A tyrosine in a surface loop, near a helix bearing both greasy and charged side chains, marks the binding site on this ubiquitin-like domain-containing protein from Rhamnella rubrinervis. All structures and changes in binding described here come from computation, not experiment.

Target: MEVPGPASFLQEKQKIKEIANVEEDRNPVLQPRDPKVSIVAKSSNREDEPINVRETQSAAHLRNKISRRWGIFPPSKITLTRLFHAMEDDHLLSDYYVCEGAEVNVVVHVSPR

Starting minibinder: DEDKLEKKKRKAKNKKRIIEFIRKIRRKIRKTGSPKDQALIFAFLVYQARKSKFFKTLSKSLRKRFERSLKRLKKSFIRFFFERDEQ

Modelled complex:
């Protein structure tokens, strides 16, 4: 039995696709290079910040980018969450439905473990 | 002149498609019982729409209308299932 977490998120996504009754794209239309999209990094102690990403980049990529922009080191002090789930480093931003205007919560841990 | 009329017809058609899309999202969200599922289905449907050829061909003004409609929809029922700050 899978525990709550990344596997549970994939199951939730599958359930939602069935409820939505939308043919996910087998869009035979040309798939040009992923464009840059602007997402909003939200945190409790900072103003919302727009950050340009490509949805095919990893969550780790975004975490490192925020680490550099905000001067928070090491990057492991940062956890990104979206849709009630912690974003896994080796997953793509598109796995969390990141697109133009998507909001990503940034949690900064005071005491790295 | 004829080109202007053609553009107005296309813009009006696309405006109607945006309205229908928003109604479809609202209906699907109302069928979902949990706030987590509502957030996920909203994010999924918006993600799919933004990747569509239709959305990519919208004029700037229609894109703004689409974004305002999404904000309005989000405020009307899903504010509790986003992992937003305390505000």
């Amino acid at each position: 039995m899978e525990v709550p977490g990344p596997a549970s998120f994939l199951q939730e996504k599958q359930k939602i696709k069935e409820i939505a009754n939308v043919e996910e794209d087998r869009n035979p239309v040309l798939q040009p290079r992923d464009p840059k999209v602007s997402i909003v990094a939200k945190s409790s102690n900072r103003e919302d910040e727009p950050i340009n990403v490509r949805e095919t980049q990893s969550a780790a990529h975004l975490r490192n980018k925020i680490s550099r922009r905000w001067g928070i080191f090491p990057p492991s002090k940062i956890t990104l969450t979206r849709l009630f789930h912690a974003m896994e480093d080796d997953h793509l931003l598109s796995d969390y439905y990141v697109c133009e205007g998507a909001e990503v919560n940034v949690v900064v841990h005071v005491s790295p473990r | 002149d004829e080109d202007k009329l053609e553009k107005k017809k296309r813009k009006a058609k696309n405006k109607k498609r945006i309205i229908e899309f928003i109604r479809k999202i609202r209906r699907k969200i109302r069928k979902t019982g949990s706030p987590k599922d509502q957030a996920l289905i909203f994010a999924f449907l918006v993600y799919q729409a933004r990747k569509s050829k239709f959305f990519k061909t919208l004029s700037k003004s229609l894109r703004k209308r689409f974004e305002r409609s999404l904000k309005r929809l989000k405020k009307s029922f899903i504010r509790f299932f986003f992992e937003r700050d305390e505000q």

The binder meets the site mainly through its second helix. Every mutation is made in the binder and compared with the template, the best design so far.

## Trial 1

What do Ala39→Tyr, Ile41→Leu and Phe44→Met do together? They are predicted to boost binding, and become part of the template. In helix 2, Tyr39 rests against target Leu83 and Phe84, which alanine only grazed. Leu41 keeps target Ile16 and adds Ala20, while flexible Met44 trades Ala20 for Lys13. Fuller nonpolar coverage may explain the gain.

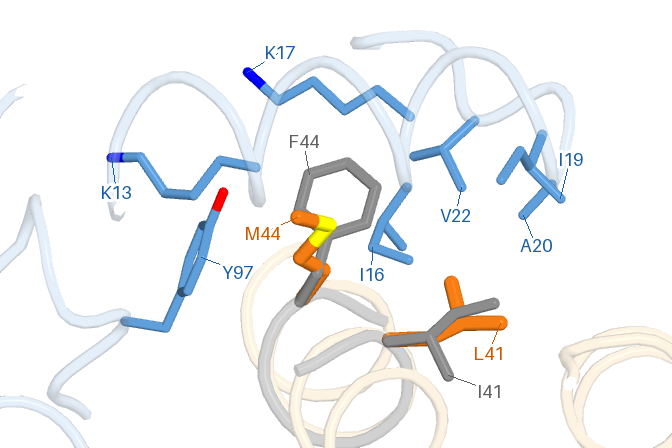
Phe44→Met and Ile41→Leu near target Ile16, Ala20 and Tyr97, with old side chains gray, new ones orange and target residues blue. In every panel, a dashed line is a polar contact in that particular model; some don't hold up in repeat predictions, and the text doesn't count them.

## Trial 2

How do Gln48→Phe and Lys53→Phe fare? Predicted binding is about the same, so the template stays. Phe48 lies against target Val22, Glu24 and Tyr97, where glutamine made little contact, and position 53 in helix 3 moves from target Val29 to Leu30. The added aromatic contact brings no evident benefit.

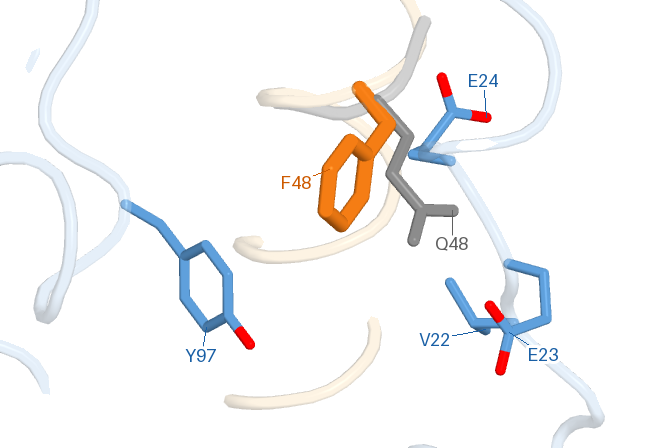
Gln48→Phe beside target Val22, Glu24 and Tyr97.

## Trial 3

What follows from Leu41→Asn, Gln48→Met and Lys74→Arg? They are predicted to diminish binding sharply and are dropped. No reliable complex emerges. Polar asparagine may suit target Ile16 and Ala20 poorly, but Lys74 in helix 4, the salt-bridge partner of target Glu103, also changes.

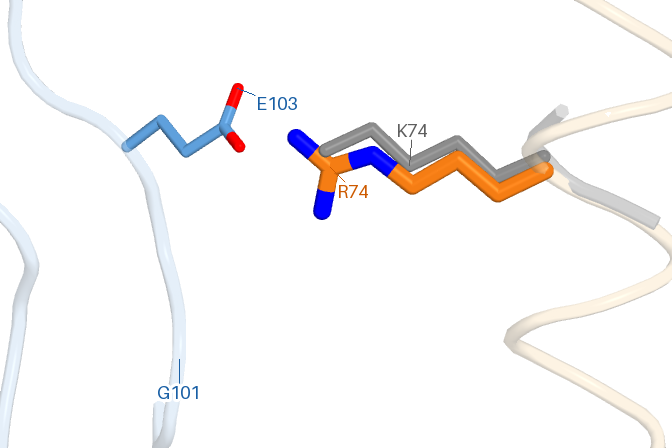
Lys74→Arg, overlaid on the earlier pose, near target Glu103.

## Trial 4

And Leu45→Met, Lys51→Gln and Lys74→Arg? Predicted binding falls steeply, with no dependable pose, and the template stands. Leu45 touched target Val22, and neutral glutamine cannot replace Lys51's salt bridge to target Glu55. Arg74, shared with the previous trial, is also a suspect.

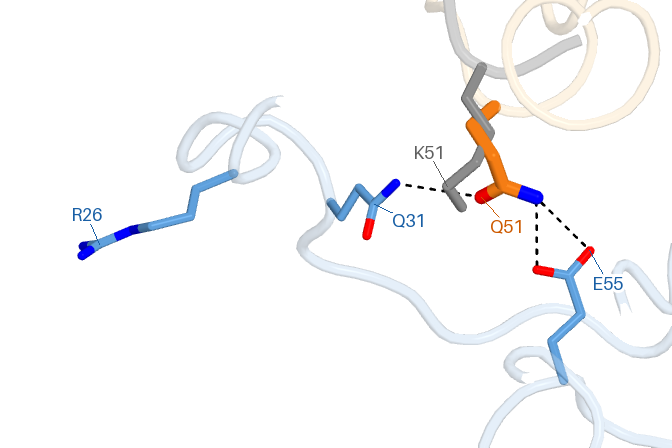
Lys51→Gln near target Gln31 and Glu55.

## Trial 5

What comes of Arg50→Gln and Lys75→Arg? The pair is predicted to boost binding and is carried forward. Like arginine, Gln50 touches target Cys99 and Glu100 and hydrogen-bonds to the Glu100 backbone, which requires no charge. Position 75 has no lasting contact either way, so the contacts leave the gain unexplained.

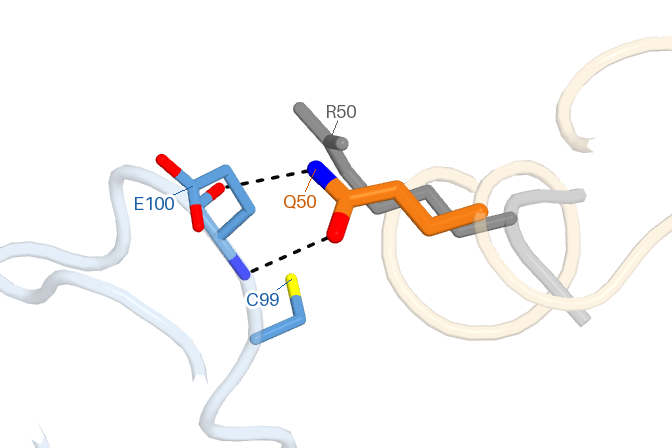
Arg50→Gln beside target Cys99 and Glu100.

## Trial 6

How does the binder respond to Lys28→Arg, Lys56→Ala and Glu67→His? Predicted binding gets a boost, and all three join the template. In helix 1, Arg28 hydrogen-bonds to the backbone of target Ala20 and Asn21, where lysine only brushed Ala20. His67 settles against target Glu100, perhaps helped by the removal of a like charge. Position 56 stays off the interface.

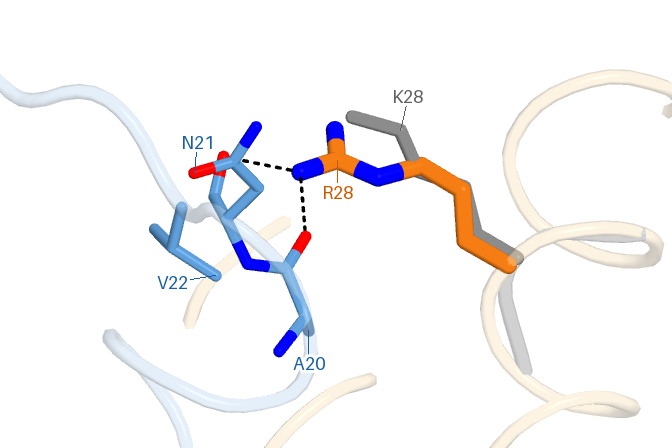
Lys28→Arg near target Ala20 and Asn21.

## Trial 7

What happens with Tyr47→His and Phe82→Glu? They are predicted to diminish binding greatly and are discarded. Tyr47 hydrogen-bonded to target Glu55 and nestled against Ser94, Tyr97, Val98 and Cys99. The smaller histidine holds none of these, and the binder shifts. Position 82 has no stable contact before or after, making the lost tyrosine the likelier cause.

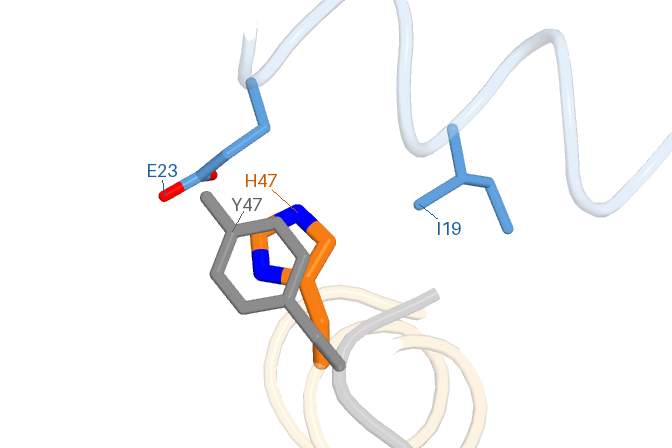
Tyr47→His, with the old binder overlaid on the new pose, near target Ile19 and Glu23.

## Trial 8

Where do Leu41→Met, Met44→Leu and Phe82→Gln lead? Predicted binding holds roughly steady, as does the template. Met41 adds target Ile19, Leu44 loses target Lys13, and Gln82 stays clear. Binder Arg28 also loses its backbone bonds. Positions 41 and 44 seem to tolerate this exchange of nonpolar side chains.

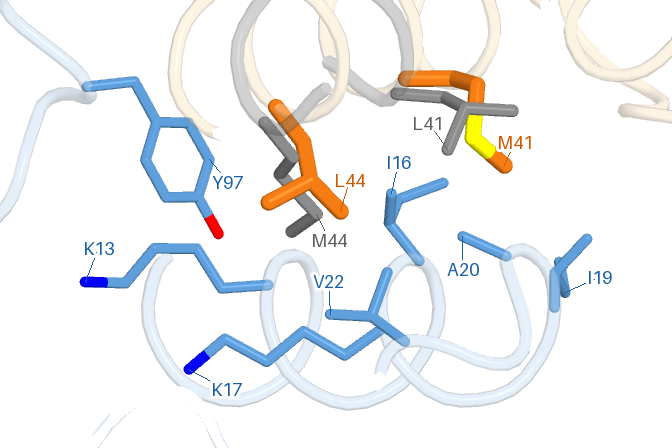
Met44→Leu and Leu41→Met near target Ile16, Ile19 and Tyr97.

## Trial 9

What about Lys36→Met, Tyr39→Phe, Phe81→Trp and Glu83→Asn? The set is predicted to diminish binding severely and is not kept. Binder residues 36, 39 and 81 all bordered target Phe84, so reshaping them together may spoil that fit. Without a trustworthy pose, the cause remains uncertain.

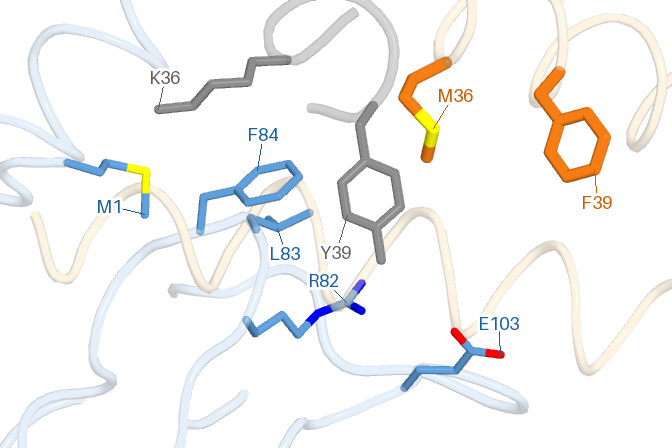
Tyr39→Phe and Lys36→Met, overlaid on the earlier pose, near target Leu83 and Phe84.

## Trial 10

What is the effect of Asn14→Asp, Gln48→Lys, Phe82→Glu and Asp85→Met? Predicted binding is essentially unchanged, and the template remains. Asp14 is off the interface, and Lys48 preserves glutamine's hydrogen bond to the target Glu23 backbone. Met85 gains contact with target Phe84, possibly offset by Glu82 approaching the like-charged target Glu103.

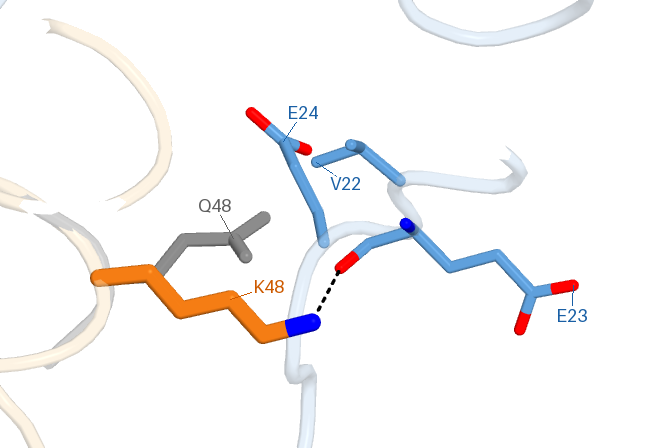
Gln48→Lys beside target Glu23.

## Trial 11

How do His67→Val and Lys74→Glu compare? They leave predicted binding about level and are not adopted. Val67 still touches target Glu100, while Glu74 replaces the salt bridge to target Glu103 with a like-charge pairing. That bridge appears dispensable, though a new one between binder Lys36 and target Glu12 may compensate.

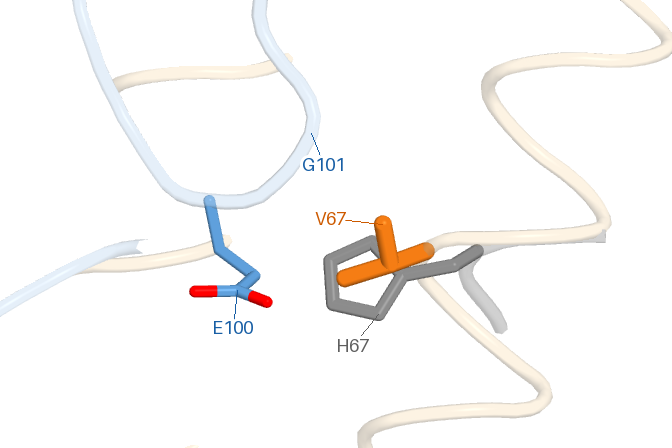
His67→Val beside target Glu100.

## Trial 12

What results from Lys36→Glu, Lys74→Pro and Asp85→Asn? These are predicted to diminish binding markedly, so the template stays. Glu36 still touches target Phe84, position 85 remains unengaged, and Pro74 loses target Glu103. Since that bridge seemed expendable, proline distorting helix 4 or the charge reversal at 36 is a more plausible cause.

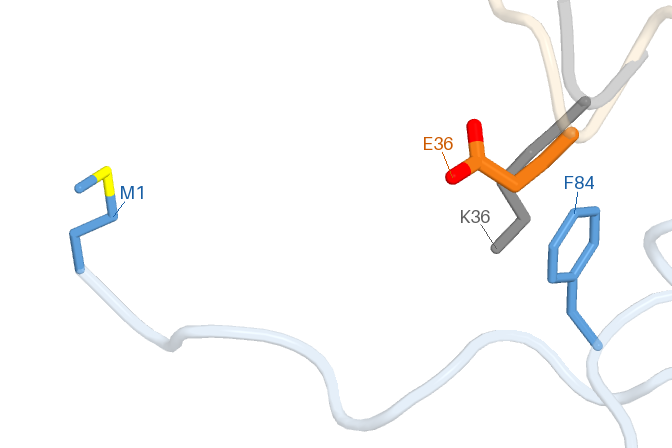
Lys36→Glu near target Phe84.

## Trial 13

What do Leu41→Glu, Ala43→Glu, Ala56→Leu and Asp85→Ala bring? Predicted binding drops heavily, and they are set aside. The binder shifts, and Glu41 leaves target Ile16 and Ala20 to sit near Glu12. Glu43 keeps target Leu83 and bridges to Arg82, but approaches Glu103. Leu56 reaches target Gln31, and position 85 stays free. Acids on this nonpolar face probably cost more than they gain.

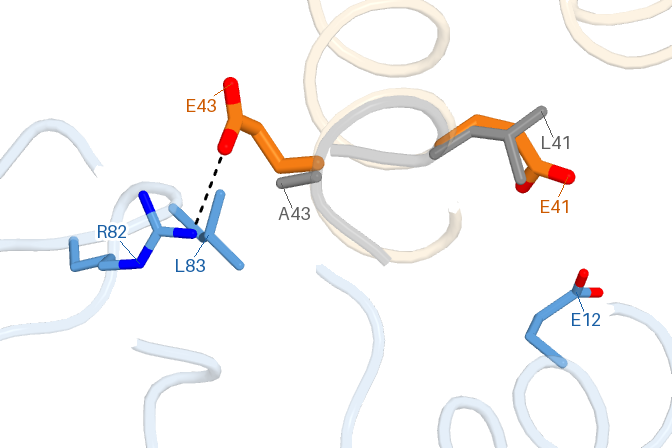
Ala43→Glu and Leu41→Glu, with the old binder overlaid on the new pose, near target Glu12, Arg82 and Leu83.

## Trial 14

How do Arg28→Glu, Gln50→Ala and Glu86→Gln turn out? They are predicted to diminish binding strongly, yield no credible pose and are dropped. Glu86 had touched target Ser44. Neither glutamate nor alanine has a side-chain hydrogen-bond donor, so the backbone bonds made by Arg28 and Gln50 are probably lost.

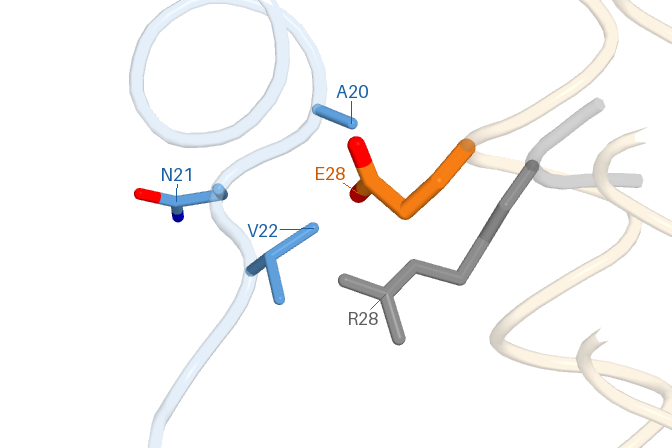
Arg28→Glu, overlaid on the earlier pose, near target Ala20 and Asn21.

## Trial 15

What happens with Asp3→Ser, Thr32→Leu, Phe55→Tyr and Asp85→Met? Together they are predicted to boost binding, and they enter the template. All four positions lacked steady contacts. Now Met85 lies on target Phe84, loop residue Leu32 grazes target Ile16 and Ile19, and Tyr55 brushes target Glu100, while Ser3 stays away. Binder Lys36 also bridges to target Glu12. Met85 brought no net gain in trial 10, so the credit stays with the group.

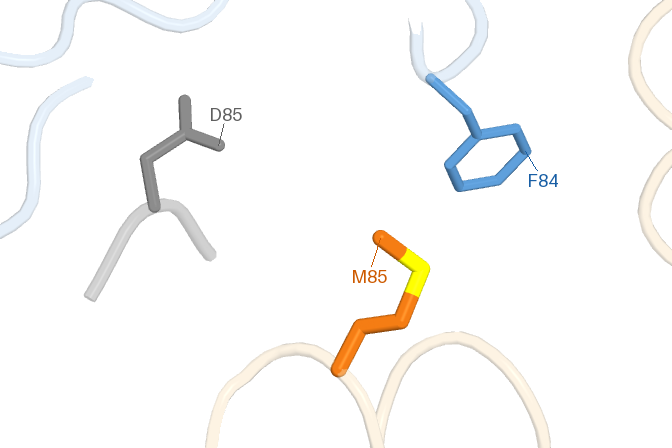
Asp85→Met, with the old binder overlaid on the new pose, beside target Phe84.

## Trial 16

What do Val46→Ile and Tyr47→His do? The pair is predicted to diminish binding drastically and is not kept. No convincing complex forms. Val46 only skimmed target Cys99, whereas Tyr47 was extensively engaged. This second loss involving histidine strengthens the inference that the tyrosine is an anchor.

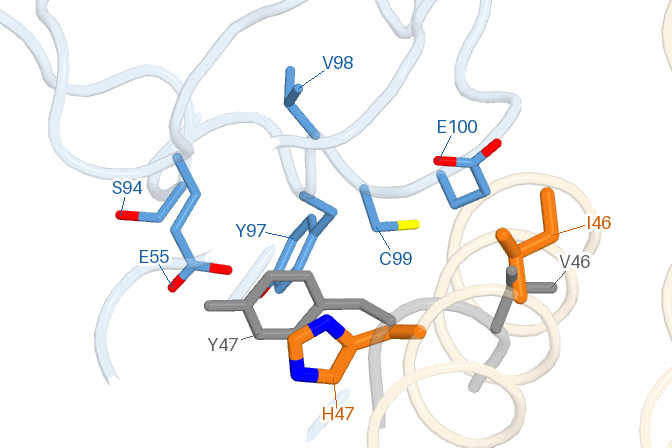
Tyr47→His and Val46→Ile, overlaid on the earlier pose, near target Glu55, Tyr97 and Cys99.

## The design and its target

The best design comes from trial 15. It is predicted to bind far better than the starting binder, with a confidently modelled interface.

Final sequence: DESKLEKKKRKAKNKKRIIEFIRKIRRRIRKLGSPKDQYLLFAMLVYQAQKSKFYATLSKSLRKRFHRSLKRLKRSFIRFFFERMEQ

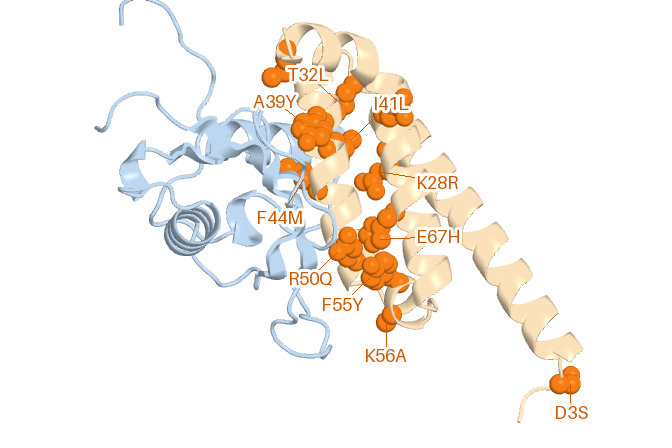
The final complex, with the target pale blue, the binder pale orange and side chains that differ from the start as orange spheres.

The predictions favor an interface carried by helix 2. Binder Tyr47 supplies a ring against target Tyr97 to Cys99 and a hydrogen bond to Glu55. Nonpolar side chains at binder positions 40, 41 and 44 cover the target helix around Ile16, while Tyr39, small Ala43 and Met85 meet target Leu83 and Phe84.

At the edges, the favored designs have hydrogen-bond donors at binder positions 28 and 50 for the target backbone. Binder Lys36, Asp37 and Lys51 complement target Glu12, Lys15 and Glu55.

The predictions argue against histidine at binder position 47, polar or acidic residues at 41, acid at 43, and proline or arginine at 74. Each was tried only alongside other mutations, so these cautions remain inferences.